User: The target is a DUF6881 domain-containing protein from Streptosporangiales. How can a nanobody cover a site that mixes greasy side chains with acidic ones?

Target: MVWYLRVEWMQDFSEEPVDIYSEVGDDGYEVRKVEVFRDGRLQYADERREAGGTALSEAPVGSVAEIAAQEGFRPHVISEQEFEEMWTRAVAAEG

Starting nanobody: QVQLQESGGGLVQPGGSLRLSCAASGFTISGYRLRWYRQAPGEEREFVAFINDTGSFTNYADSVKGRFTISRDNGKNTLYLQMNSLKPEDTAVYFCVAASPYLGTSWGQGTQVTVSS

Structure prediction before any mutation:
Amino acid sequence: MVWYLRVEWMQDFSEEPVDIYSEVGDDGYEVRKVEVFRDGRLQYADERREAGGTALSEAPVGSVAEIAAQEGFRPHVISEQEFEEMWTRAVAAEG
Amino acid sequence: QVQLQESGGGLVQPGGSLRLSCAASGFTISGYRLRWYRQAPGEEREFVAFINDTGSFTNYADSVKGRFTISRDNGKNTLYLQMNSLKPEDTAVYFCVAASPYLGTSWGQGTQVTVSS
């Protein structure tokens, strides 16, 4: 079953996102992704499209518990609606 | 144990070339964003180059654009930095960094590059 994930990433690299919204397939891989950057910029990716440094991961996402165990990460299981709102904003912002 | 190890540094003449390698052990670089940083004596660490998870996007510090090329080989679990047209100003300890939005960040220990006639 597809599920939806938000990860807050507290880190010091200015080039990395601070929020990552993911649609995760039943095989554990990202199907769509929106990255939110420190300046508020949105970038998105799916199987057909990559932008800037935003691309679908070639590794599985892992479990919520595994992500939460890492210092500096706050994972949230989110609804499909929450993900779709971010996706629509990211796509619209690019134009 | 999770670690990154740089190699390929050394002494080279101005205008010369070096290829740095950064081998990962204890984890795979798939899913990680990879970077090179450098630090000259008495200076703060500075960004050199970035390559995203898939290798489809790269970015460079202005001071190295056109001379340095970052690349990755996920099959060999290794990050590279090809450095051409080296200048004395490129003298520094070079560090590789792997960052993941799900698994955190790891730093290498550094390799010395010295550009001197």

Reply: It has to bury nonpolar surface without stranding carboxylates away from water. Numbering each chain sequentially, the binder's CDR3 starts against target W9, F13 and I20, while CDR1 arginines pair with target E15, E16 and E35. All structures and binding effects here come from computation, not measurement.

User: Imagine L103Y in CDR3. How would affinity compare?

Reply: Predicted affinity is much higher. Leucine only grazes target Q70 and F73, whereas tyrosine rests on V61 and hydrogen-bonds to the P60 backbone, plausibly anchoring the loop. Binder S30 also gains a backbone hydrogen bond with target E58. This variant becomes the parent.

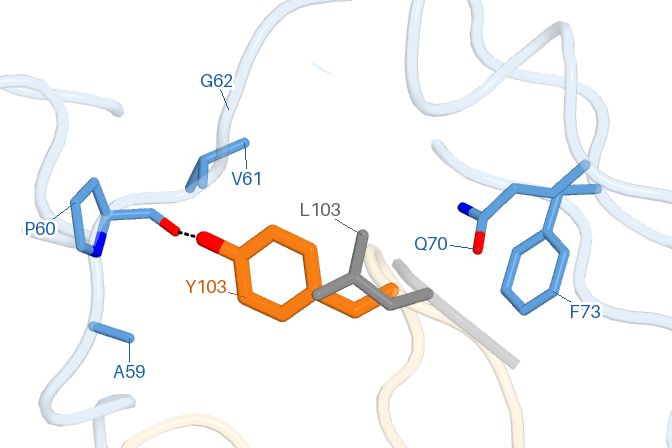
L103Y near target P60 and V61, with the old side chain gray, the new one orange and target residues blue. In every panel, a dashed line is a polar contact in that particular model; the description keeps to bonds found in a majority of the models.

User: Is G31R in CDR1, with S100G and G104V in CDR3, an improvement?

Reply: No, it is predicted to be a large step backward. R31 and V104 add packing on target A59 and Q70, and position 100 stays marginal, but binder S30 and D53 lose target E58 and S57. The blame cannot be assigned to one substitution.

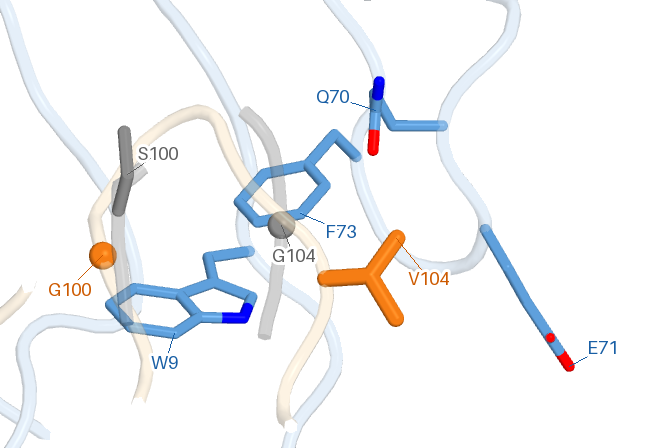
G104V and S100G with target W9, Q70, E71 and F73.

User: Explain what P101M does.

Reply: It severely impairs predicted binding. This CDR3 proline sits against target W9 and I20, and with methionine no reliable pose emerges. The compact ring probably both fits that surface and shapes the loop.

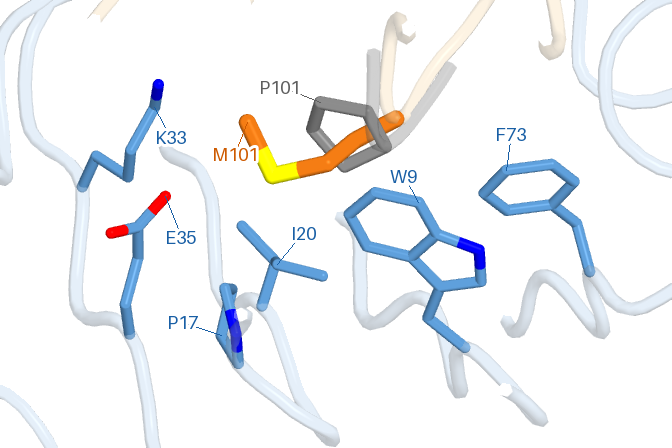
P101M with target W9, I20 and their neighbors.

User: How would G104A compare?

Reply: Predicted affinity is roughly unchanged. Either residue hydrogen-bonds to target Q70 through its backbone, which needs no particular side chain. The parent stays.

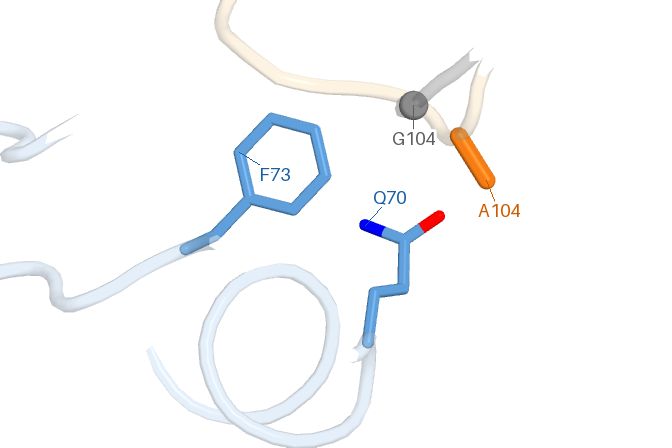
G104A beside target Q70 and F73.

User: Does combining F57Y in CDR2 with A99T and G104Q improve on the parent?

Reply: Yes, the prediction improves. T99 keeps alanine's contact with target W9, adds F13 and hydrogen-bonds to E16, suiting a spot where aromatic and acidic groups meet. Y57 still lies on target G53, and Q104 retains the backbone bond to Q70. Threonine is a plausible contributor but is not isolated. All three substitutions carry forward.

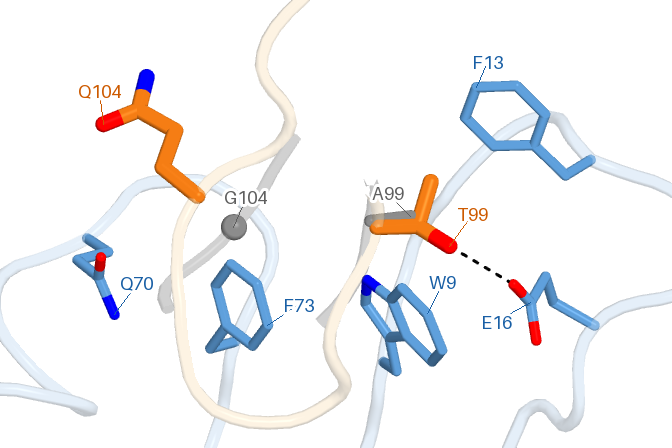
A99T and G104Q with target W9, F13, E16, Q70 and F73.

User: What do S30R, G31D and Y103R do together?

Reply: They impair predicted binding. R103 preserves the bond to the target P60 backbone, and D31 meets A59. However, R30 lacks serine's backbone bond with target E58, and binder N52, D53 and N74 lose contacts too. Disturbing CDR1 may unsettle its neighbors.

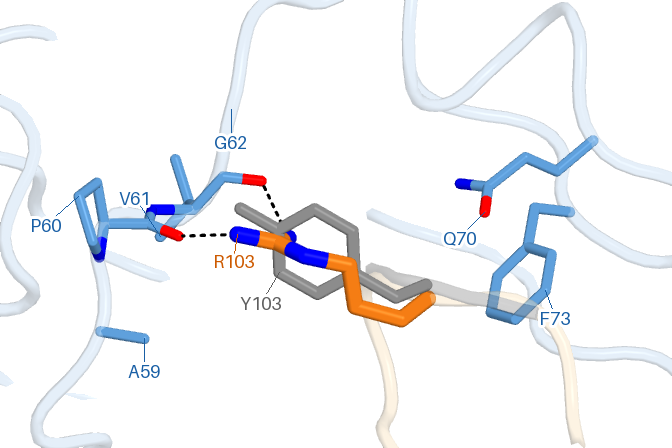
Y103R near target P60, V61 and G62.

User: Imagine S30Y alone. How would it compare?

Reply: Predicted affinity is lower. Tyrosine still touches target E58 but loses the backbone bond, as arginine does, while binder D53 and T54 lose packing. A small residue seems to let these backbones approach each other.

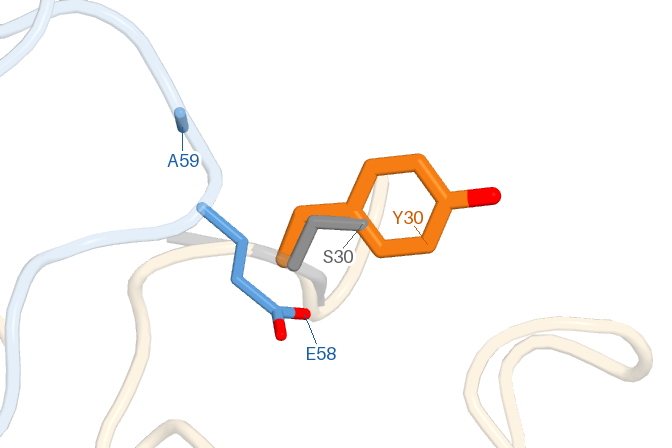
S30Y beside target E58 and A59.

User: Is G31T with R33Y and P101I an improvement?

Reply: No, the prediction is far worse, with no dependable pose. Tyrosine cannot reproduce R33's salt bridges to target E16 and E35, and the proline against W9 and I20 is gone. Either loss, or G31T, could matter.

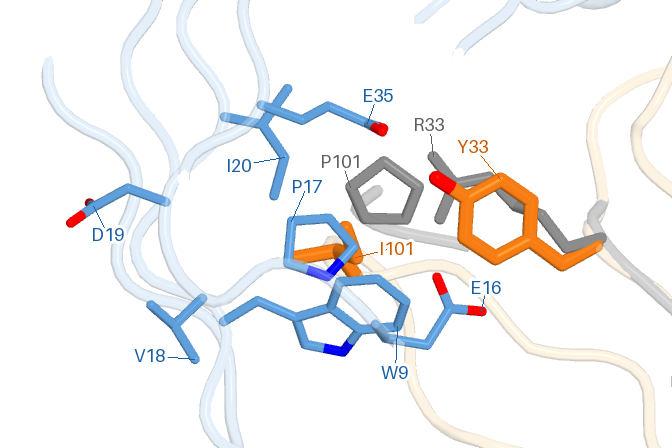
R33Y and P101I, laid onto the parent's pose, near target W9, E16, I20 and E35.

User: Explain the effect of D53F and T54F in CDR2, plus S100M.

Reply: Predicted binding suffers greatly. F53 trades aspartate's contact with target S57 for G53, T54 and A55. F54 lies on target E50 and A55 but cannot make threonine's hydrogen bond to E50, and M100 scarcely engages. Binder N52 also loses its bond to target G53. This region may prefer small polar groups, though the effects are entangled.

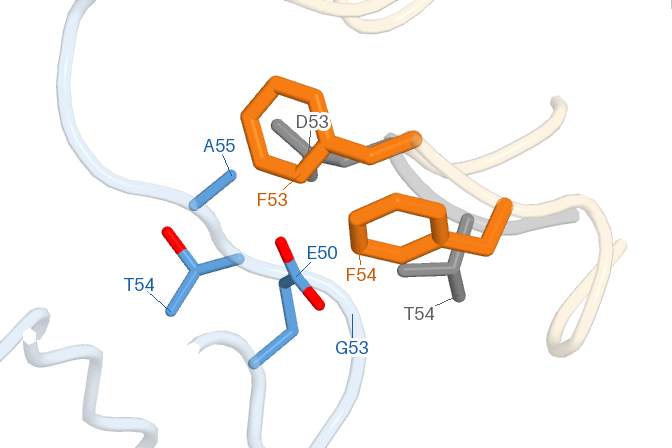
D53F and T54F near target E50, G53, T54 and A55, with the parent laid onto the new pose.

User: How would affinity compare with only G31N?

Reply: It is predicted to be much lower. Glycine just brushes target S57 and A59; asparagine settles on A59, while binder D53 loses S57. Those small changes hardly explain the drop. Glycine may provide clearance or a special backbone shape, consistent with every variant replacing it so far.

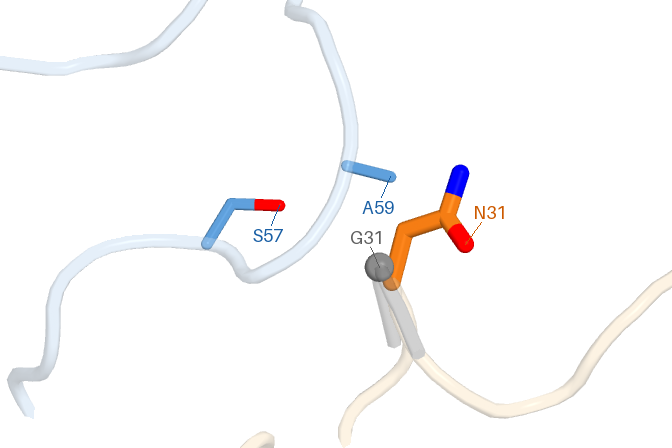
G31N beside target S57 and A59.

User: Is F50E in CDR2 an improvement?

Reply: No, it is a large predicted setback, and no trustworthy pose remains. The phenylalanine has only slight contact with target E16, but a carboxylate there would presumably be repelled by that acidic loop.

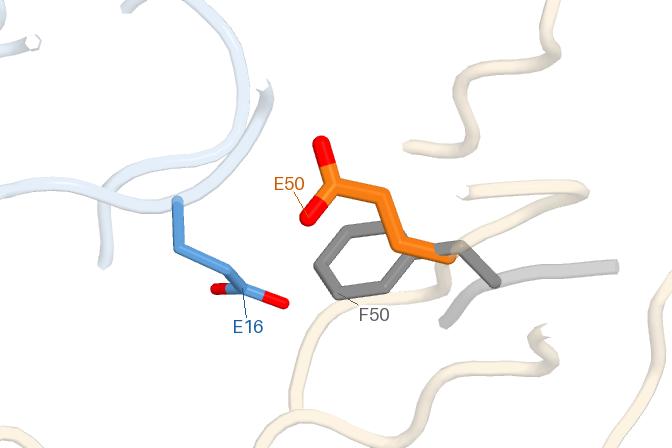
F50E near target E16.

User: What does R35K in CDR1 do?

Reply: It enhances predicted binding. The parent's arginine packs against and pairs with target E16. Lysine forms salt bridges with both E15 and E16 and lies against F13, while binder F47 gains E15. The slimmer cation may fit better here, although arginine reaches those same partners in the starting design. This is the new parent.

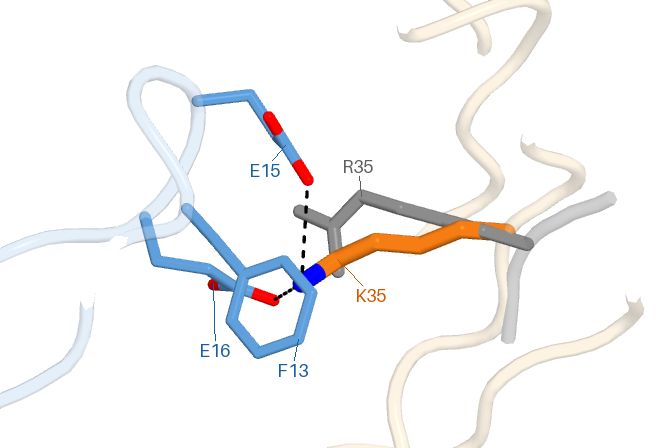
R35K with target F13, E15 and E16.

User: Imagine Y57F, T99P and Y103V together. How would they compare?

Reply: Predicted affinity is far lower, and the binder docks differently. F57 moves from target G52 and G53 to F13, E15 and E16. P99 contacts target F73, abandoning threonine's W9, F13 and E16, while V103 still bonds to P60. Proline may distort CDR3, but it is not tested alone.

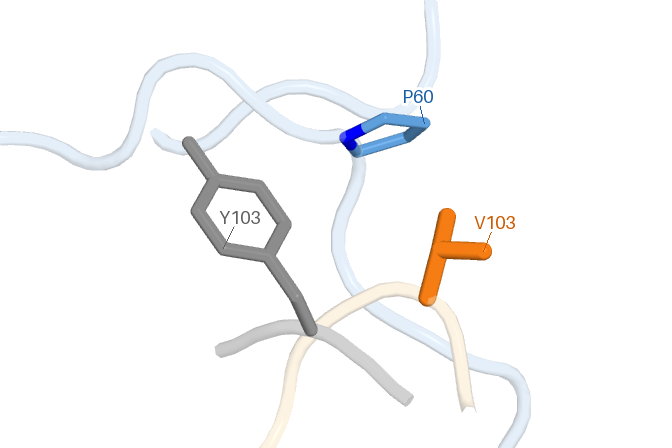
Y103V beside target P60, with the parent laid onto the new pose.

User: Is Y57I with Y102E and Y103L an improvement?

Reply: No, the prediction falls sharply and gives no credible pose. In the parent, Y102 nestles among target L5, V7, V61 and I67 beside E30, a poor setting for glutamate. The tyrosine contacts with target G52, G53 and P60 are also at stake, so the cause may be shared.

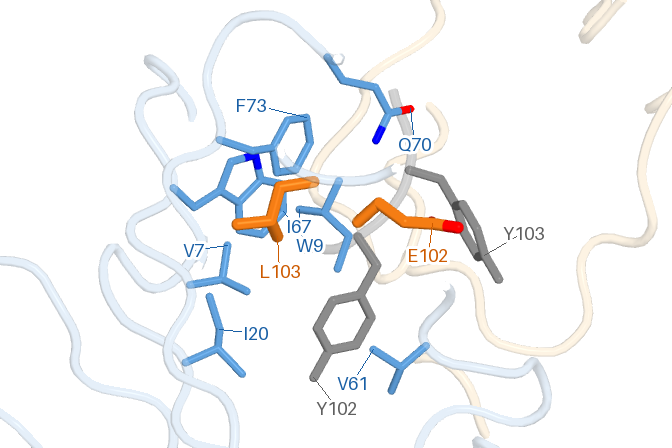
Y102E and Y103L, laid onto the parent's pose, near target V7, V61 and I67.

User: Explain what Y102F does.

Reply: It leaves predicted binding about the same. The hydrogen bonds to target S22 and E30 disappear, but the ring's packing and the backbone bond to Q70 remain. The hydroxyl may only repay the cost of leaving water. The parent keeps tyrosine.

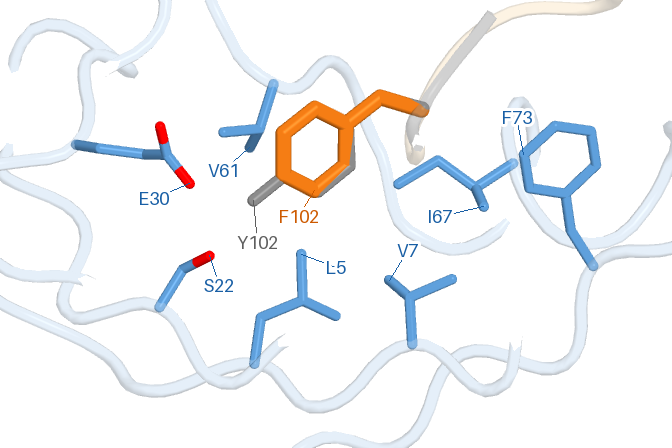
Y102F among target L5, V7, S22, E30, V61 and I67.

User: How would Y102G compare?

Reply: Predicted affinity is much lower. Glycine holds no lasting target contact, the pose shifts, and binder K35 loses its salt bridge to target E15. Set beside phenylalanine, this suggests that the ring is the anchor.

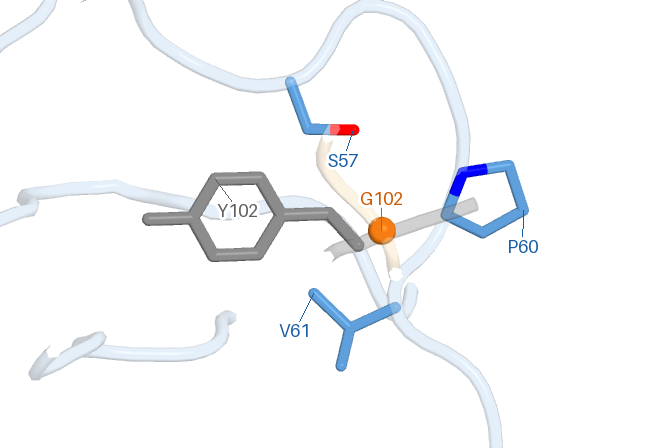
Y102G with target S57, P60 and V61, with the parent laid onto the new pose.

User: Which design is best overall?

Reply: The one carrying R35K, F57Y, A99T, L103Y and G104Q. It is predicted to bind far better than the start, with a confidently modelled interface.

Final nanobody: QVQLQESGGGLVQPGGSLRLSCAASGFTISGYRLKWYRQAPGEEREFVAFINDTGSYTNYADSVKGRFTISRDNGKNTLYLQMNSLKPEDTAVYFCVATSPYYQTSWGQGTQVTVSS

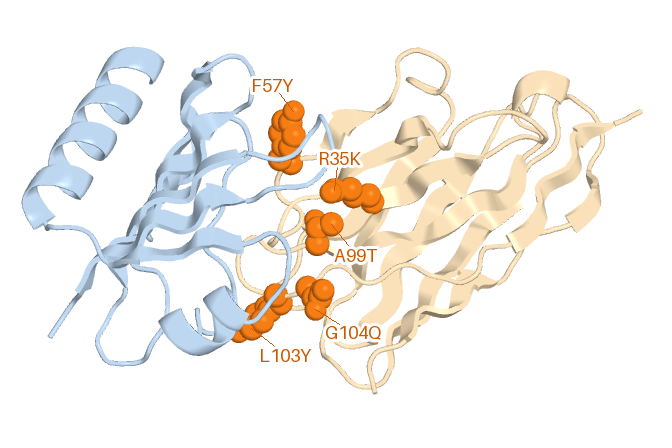
The final complex, with the target pale blue, the binder pale orange and changed side chains as orange spheres.

User: What does this target want from a binder?

Reply: The predictions favor an aromatic ring at binder 102 against target L5, V7, V61 and I67, proline at 101 against W9 and I20, and tyrosine at 103 reaching the P60 backbone. Binder Y37, V97, T105 and W107 cover target F13. Target E15, E16 and E35 suit cations, with lysine preferred at binder 35 and arginine retained at 33. Threonine at 99 and small polar CDR2 residues look suitable, on evidence from combined substitutions only.

Position 104 and the hydroxyl at 102 allow some latitude. The predictions argue against enlarging binder S30 or G31, placing an acid at 50, or giving up the rings at 101 and 102.